# Side chain by side chain: a nanobody against HigA

The target is a bacterial HigA family addiction module antitoxin, the kind of protein that keeps a partner toxin in check. The site is a mostly helical surface, bordered by loops and the C-terminal tail.

Target sequence: MSMYNPPHPGQFIKEVYLEELGISEREVAHKLKVAPSTFHRLVAGKISLTPEMALRLSKTLGRTPES

Starting nanobody: QVQLVESGGGLVQAGGSLRLSCAVSGRLFRALFVGWFRQAPGKEREFVAGINPSGSTTYVADSAKGRFTISRDNAKNSVYLQMDSLKPEDTALYYCAATLFPVPGTYYDPKYYAYWGQGTQVTVSS

Backbone model:
Amino acid sequence: MSMYNPPHPGQFIKEVYLEELGISEREVAHKLKVAPSTFHRLVAGKISLTPEMALRLSKTLGRTPES
Amino acid sequence: QVQLVESGGGLVQAGGSLRLSCAVSGRLFRALFVGWFRQAPGKEREFVAGINPSGSTTYVADSAKGRFTISRDNAKNSVYLQMDSLKPEDTALYYCAATLFPVPGTYYDPKYYAYWGQGTQVTVSS
Repeated sequence: MSMYNPPHPGQFIKEVYLEELGISEREVAHKLKVAPSTFHRLVAGKISLTPEMALRLSKTLGRTPES
Repeated sequence: QVQLVESGGGLVQAGGSLRLSCAVSGRLFRALFVGWFRQAPGKEREFVAGINPSGSTTYVADSAKGRFTISRDNAKNSVYLQMDSLKPEDTALYYCAATLFPVPGTYYDPKYYAYWGQGTQVTVSS
């Protein structure tokens, strides 16, 4: 996909859960069933976001009661 | 929770117009990339048009370019597909679909969309 100038994946994820959902990074990691340290590294850009993980994150975040 | 509901389909004569609507529930609307897909009987689902979260960038398949326009209204949590100059070949079940984290090069591929509506039928008579 040729996207308009997108933000870095970690920054984008933070904006979704902080601005739109109002939930903590720890709670997002819990909902994804990943270690908080692993999720933090993803958000910090230390781990790459694959199309498959992007889909998984989208499904997880969009199914929360907060959304 | 993200849920999508399409409306606006129907029967129309060739050369006519229809406006499809995709109502999106939940707090994430403004972060969603939204696409329209269509599926004719016996064929695979194909990309029609897409729009980024801000509405600043749109994508239209070559088969629909110049005839279909996608837009979004953030106050109404809705995305629209205006279809003009309709042809019998446009007959299909039209779906809206959405995802939060579009990855470059994946917008045309239905497998990378997290949320799907039920579809609305568009039938174009000759």

All structures and binding effects here are inferred by computation, and none has been measured. Numbering is sequential along each chain, with no antibody scheme applied. Each mutant is compared with the parent sequence, the best design up to that point. Swapped residues always belong to the binder, and the residues they touch belong to the target.

## The helical face and the loops around it

We begin with F101V. In CDR3, F101 nestles among target F12, I13, V16, A54, L57, S58 and L61. The mutant shows a loss in predicted affinity. Valine keeps the backbone hydrogen bond to S58 but no longer packs against F12, V16 or L61, so it is probably too small for this hydrophobic pocket.

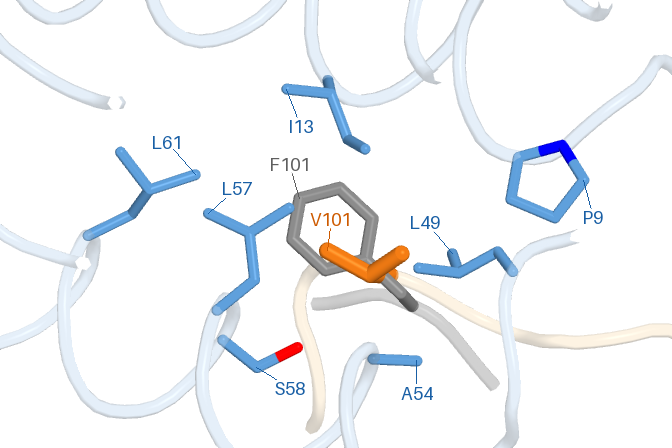
F101V near target I13, A54, L57, S58 and L61, with the old side chain gray, the new one orange and target residues blue. Here and below, any dashes link polar atoms that lie close in one sampled model; the text counts only contacts that most of the models share.

Next is G26L+N52I. G26 in CDR1 grazes target S67, and N52 in CDR2 rests on Y4. The takeaway is that predicted binding deteriorates. No reliable pose emerges, so contacts cannot tell us which swap is responsible.

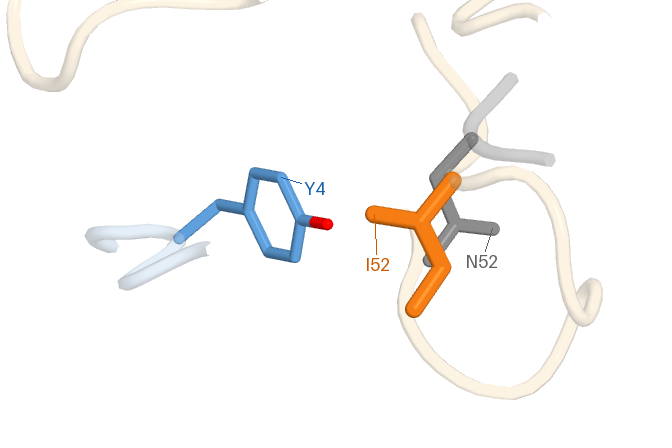
N52I beside target Y4.

L100M+A114Y changes two CDR3 residues: L100 packs against S58 and hydrogen-bonds to it through the backbone, while A114 lies against S58 and K59. This mutant is predicted to be a far worse binder than the parent sequence. Its placement is uncertain. Tyrosine may crowd the helix, though methionine could also contribute.

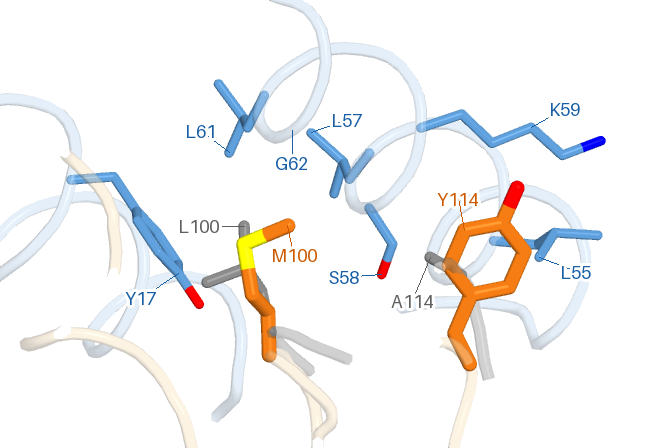
L100M+A114Y around target S58, K59, L61 and G62.

A31S alters a CDR1 alanine that brushes F12 and V16. In the model, it seems to help binding. Serine also grazes E20, while the binder's Q1 and R27 lose hydrogen bonds to the target's tail. A hydroxyl may suit this partly polar rim, but the contacts offer no clear explanation. S31 joins the parent sequence.

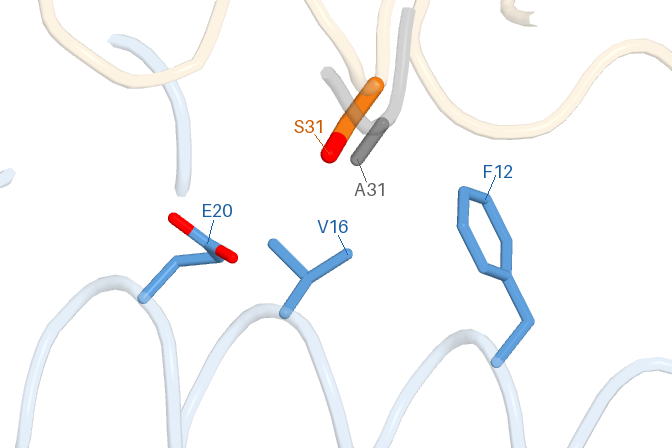
A31S near target F12, V16 and E20.

In L28Q+Y112K, the CDR1 leucine starts out against E20 and L21, and the CDR3 tyrosine against P51. The result is a large loss in predicted affinity, with no dependable pose. Both swaps trade a good packing surface for a flexible polar chain, and either could be costly.

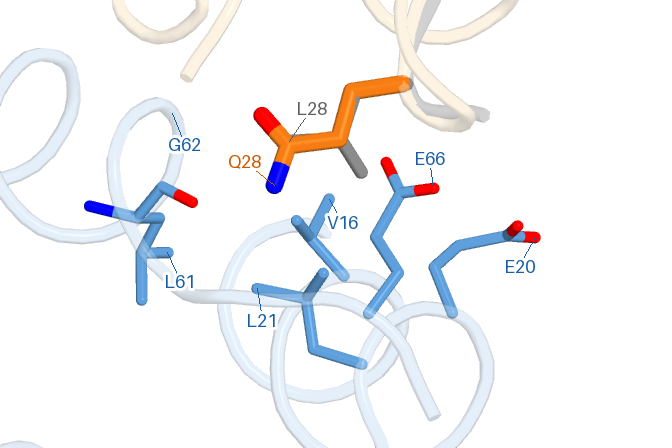
L28Q laid onto the earlier design's pose, near target E20, L21 and L61.

P53A+Y115F pairs a CDR2 proline, currently without a steady contact, with a CDR3 tyrosine that lies over S58, K59 and G62 and hydrogen-bonds to their backbone and that of R63. Here, predicted binding improves. A53 makes no lasting contact, and F115 keeps the packing without the hydrogen bonds. The ring may matter more than the hydroxyl, but neither swap can take sole credit. Both are carried forward.

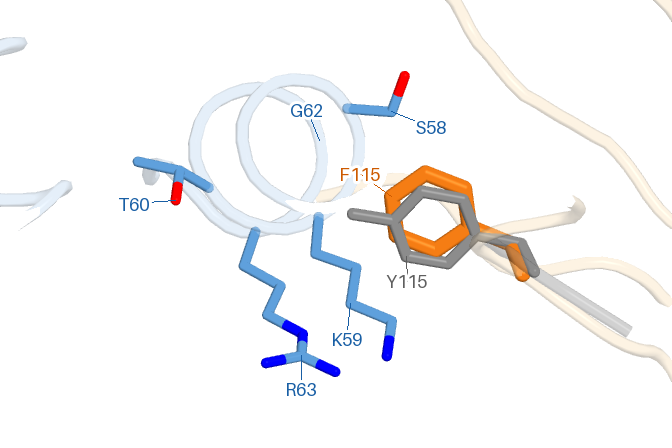
Y115F against target S58, K59, G62 and R63.

## CDR2, CDR1 and the target's termini

Y59M replaces a CDR2 tyrosine that just reaches target M1. The mutant is expected to bind about as well as the parent sequence, which stays unchanged. Methionine finds no steady partner, suggesting that the original touch adds little.

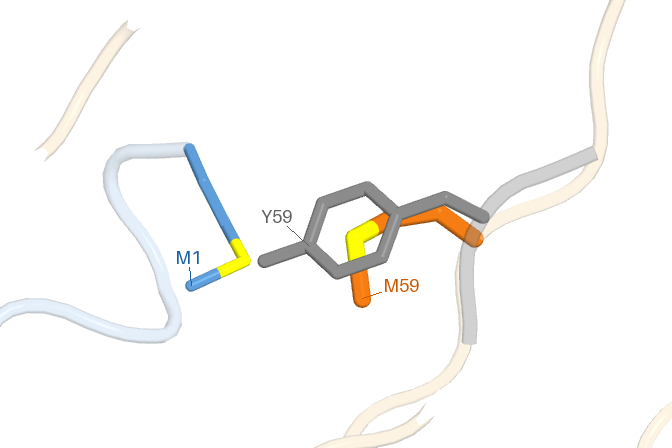
Y59M near target M1.

L28I+S31V changes the leucine on E20 and L21 and the serine, which now rests on F12. The pair seems to hurt modelled binding. I28 packs against L21 and S67, and V31 against F12 and E20. Both branch close to the backbone, which may strain CDR1, but their effects cannot be separated.

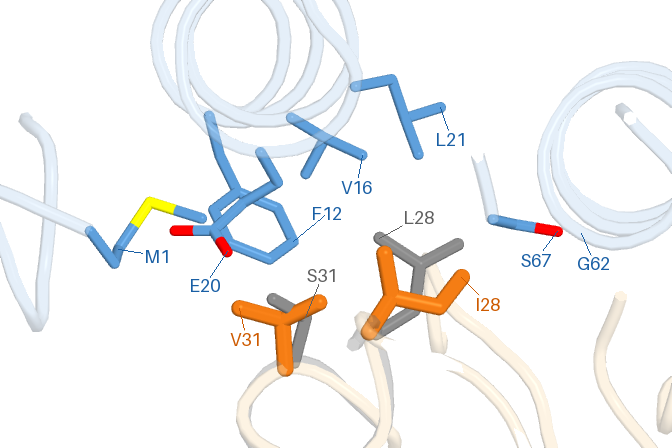
L28I+S31V among target F12, E20, L21 and S67.

Then comes G26S+L100P. G26 skims E66, while L100 packs against S58 and L61 and retains its backbone bond to S58. Predicted affinity falls sharply, and the pose is unresolved. Proline lacks a backbone NH and restricts loop shape, making it a plausible culprit, though losing glycine may matter too.

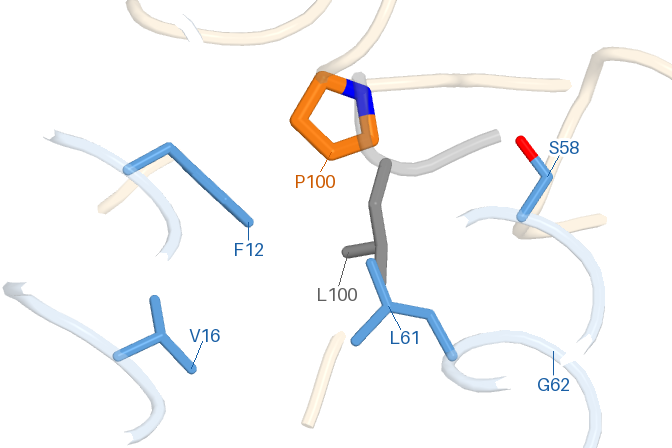
L100P near target S58, L61 and G62.

S54V swaps a CDR2 serine with no steady target contact. The takeaway is better predicted binding, and V54 enters the parent sequence. Valine has no regular partner either, but the binder's Q1 and R27 regain backbone hydrogen bonds to S67, and L28 packs against it. R27 gives up some contacts with E20 and E66. The benefit is presumably indirect.

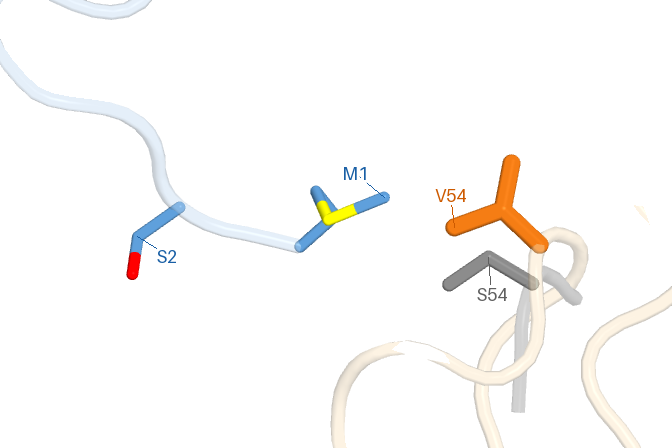
S54V near target M1 and S2.

## The helix end and its flanks

F115W enlarges the ring lying on S58, K59 and G62. This mutant is predicted to bind far worse than the parent sequence. Tryptophan loses K59, and the binder's nearby N-terminus lets go as well: Q1 of R63, and V2 of G62. The larger ring probably disturbs this snug corner.

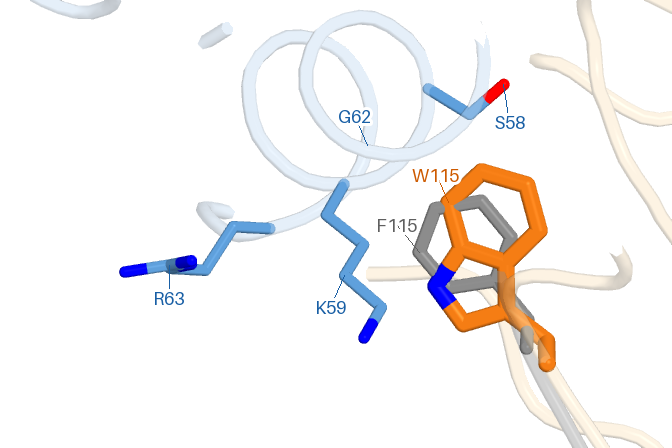
F115W beside target S58, K59, G62 and R63.

L28H replaces the leucine now packed against E20, L21 and S67. It appears to hurt modelled binding badly. Histidine hydrogen-bonds to E20 and the L61 backbone, but the packing disappears, along with the Q1 and R27 backbone bonds to S67. New polar bonds apparently cannot replace leucine's fit.

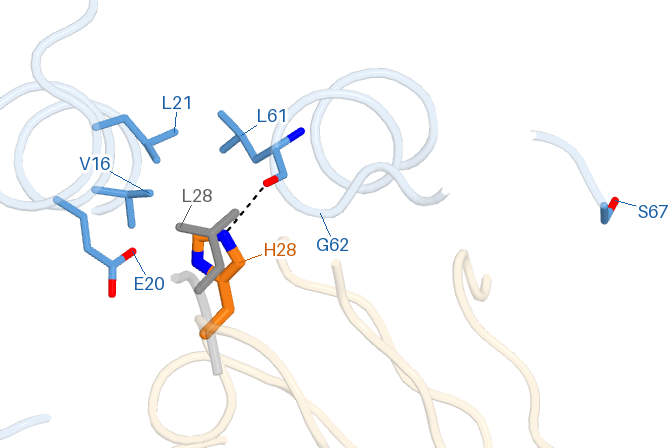
L28H among target E20, L21, L61 and S67.

N52I returns alone, at a point where N52 has no steady contact. Predicted affinity is about level, so the swap is not kept. Isoleucine also lacks a lasting partner. This casts suspicion on G26L in the earlier pair, although the parent sequence has since changed.

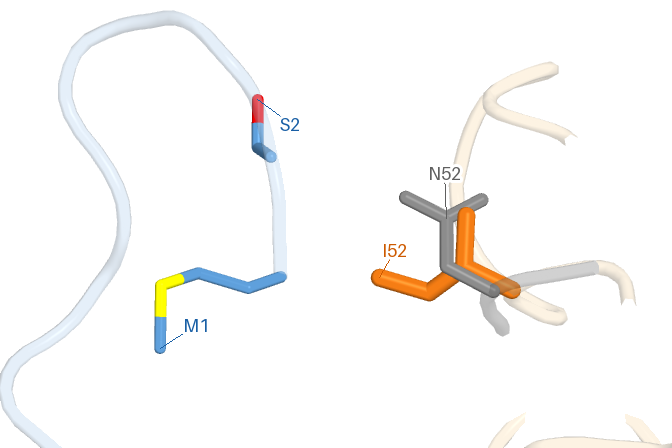
N52I near target M1 and S2.

G26K puts a long, charged side chain where glycine grazes S67. Predicted binding deteriorates. Lysine finds no stable partner, and the binder's Q1, R27 and L28 lose interactions with S67. Glycine may allow a backbone shape that holds CDR1 against the tail, which would fit both earlier mutants at this position.

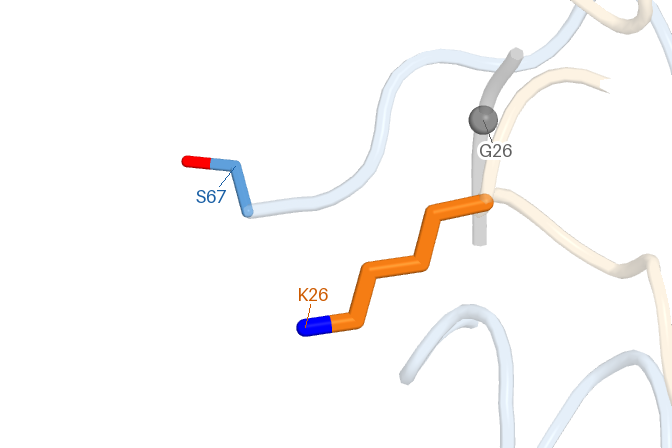
G26K beside target S67.

S31A+F115Y restores two starting residues, replacing the serine that brushes F12, V16 and E20 and the phenylalanine on S58, K59 and G62. The mutant is computed to be a much worse binder than the parent sequence. A31 packs against F12, and Y115 recovers its hydrogen bonds to the target backbone. Burying that hydroxyl may cost more than the bonds repay, but losing serine could also explain the drop.

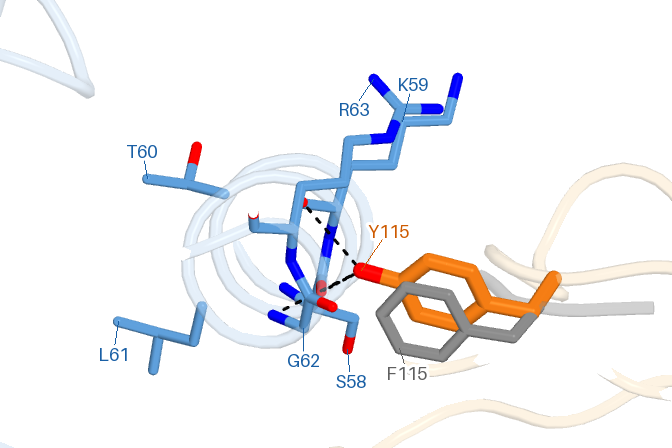
F115Y against target S58, K59, G62 and R63.

## CDR3 from target P51 to K59

Y113F removes the hydroxyl from a CDR3 tyrosine that only skims L55. It looks neutral for predicted binding and is left out. Phenylalanine makes the same glancing contact, so the hydroxyl probably does little here.

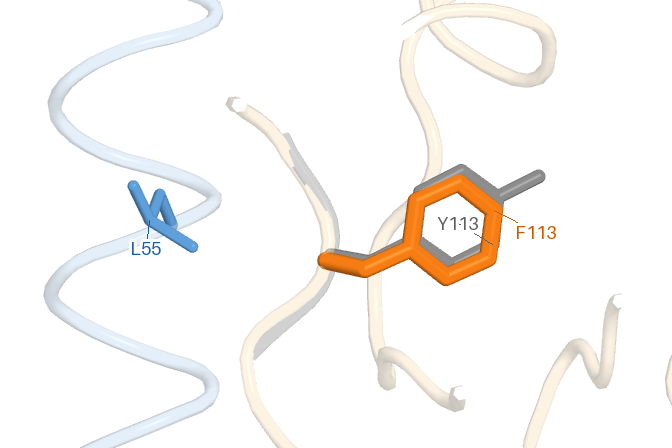
Y113F near target L55.

A114D changes the alanine tucked against S58 and K59. Predicted affinity drops steeply, and no convincing pose remains. Despite the neighboring lysine, there may be too little room or water for a carboxylate. A tight space would also fit the earlier A114Y pair.

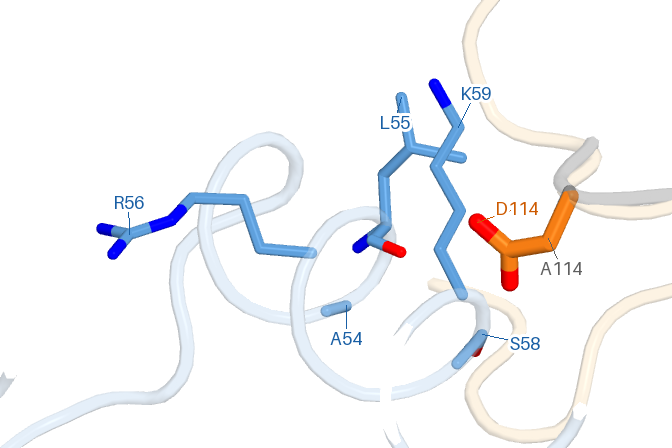
A114D laid onto the earlier design's pose, near target L55, S58 and K59.

T106Q lengthens a CDR3 residue that rests on P51. Predicted binding holds steady, and the parent sequence stands. Glutamine loses that contact, while the binder's F101 trades V16 and its S58 hydrogen bond for packing on A54. Threonine's contribution seems dispensable.

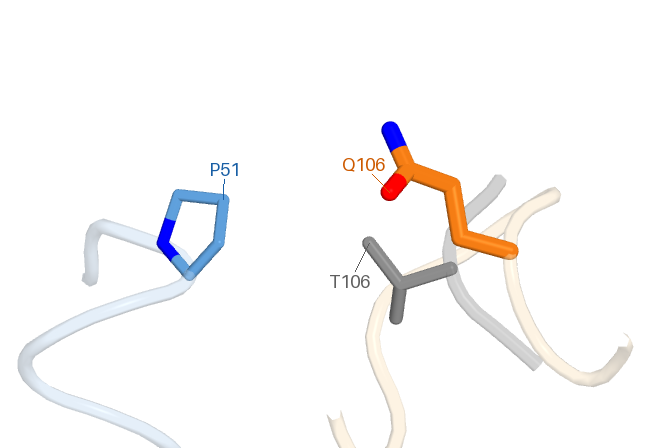
T106Q beside target P51.

S31A+Y112G changes the serine skimming F12, V16 and E20, plus the tyrosine that packs on P51 and now hydrogen-bonds to E52. The mutant is predicted to bind far worse than the parent sequence. A31 packs against M3 and F12, while G112 merely grazes L55 and the binder's T106 loses P51. Removing the ring probably loosens this edge, though S31A also undoes a favorable swap.

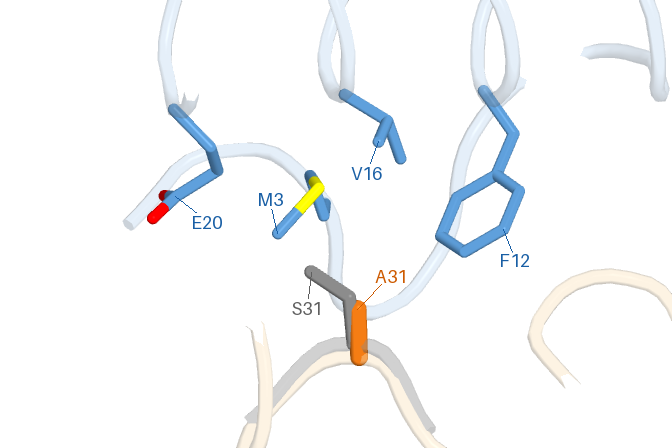
S31A near target M3, F12, V16 and E20.

## The resulting design

The best design carries A31S+P53A+S54V+Y115F. It is predicted to bind far better than the starting nanobody, and its interface is modelled with confidence.

Final sequence: QVQLVESGGGLVQAGGSLRLSCAVSGRLFRSLFVGWFRQAPGKEREFVAGINAVGSTTYVADSAKGRFTISRDNAKNSVYLQMDSLKPEDTALYYCAATLFPVPGTYYDPKYYAFWGQGTQVTVSS

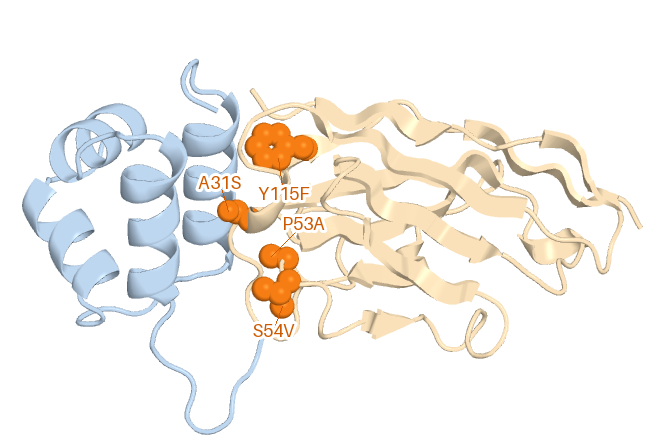
The final complex, with the target pale blue, the binder pale orange and side chains that differ from the start as orange spheres.

## What HigA wants from a binder

The predictions favor a large hydrophobic side chain at binder position 101, where phenylalanine fills the pocket formed by target F12, I13, V16, L57 and L61. Around target S58, they favor retaining the binder's T99 and L100, a small, uncharged residue at 114, and phenylalanine at 115. The evidence for L100, and for phenylalanine over tyrosine, comes only from paired swaps.

On the flanks, they favor glycine at 26, leucine at 28 against target L21, and serine at 31, with the binder's Q1, V2 and R27 holding the target's G62, R63 and S67. Y112 looks worth keeping against target P51, though it was never changed alone. In CDR2, valine at 54 is favored despite having no steady contact, while positions 52 and 59, like 106 and 113 in CDR3, tolerate the single swaps tried.

The predictions argue against shrinking 101, adding bulk at 115, putting charge at 114 or 26, and trading the packing at 28 for hydrogen bonds.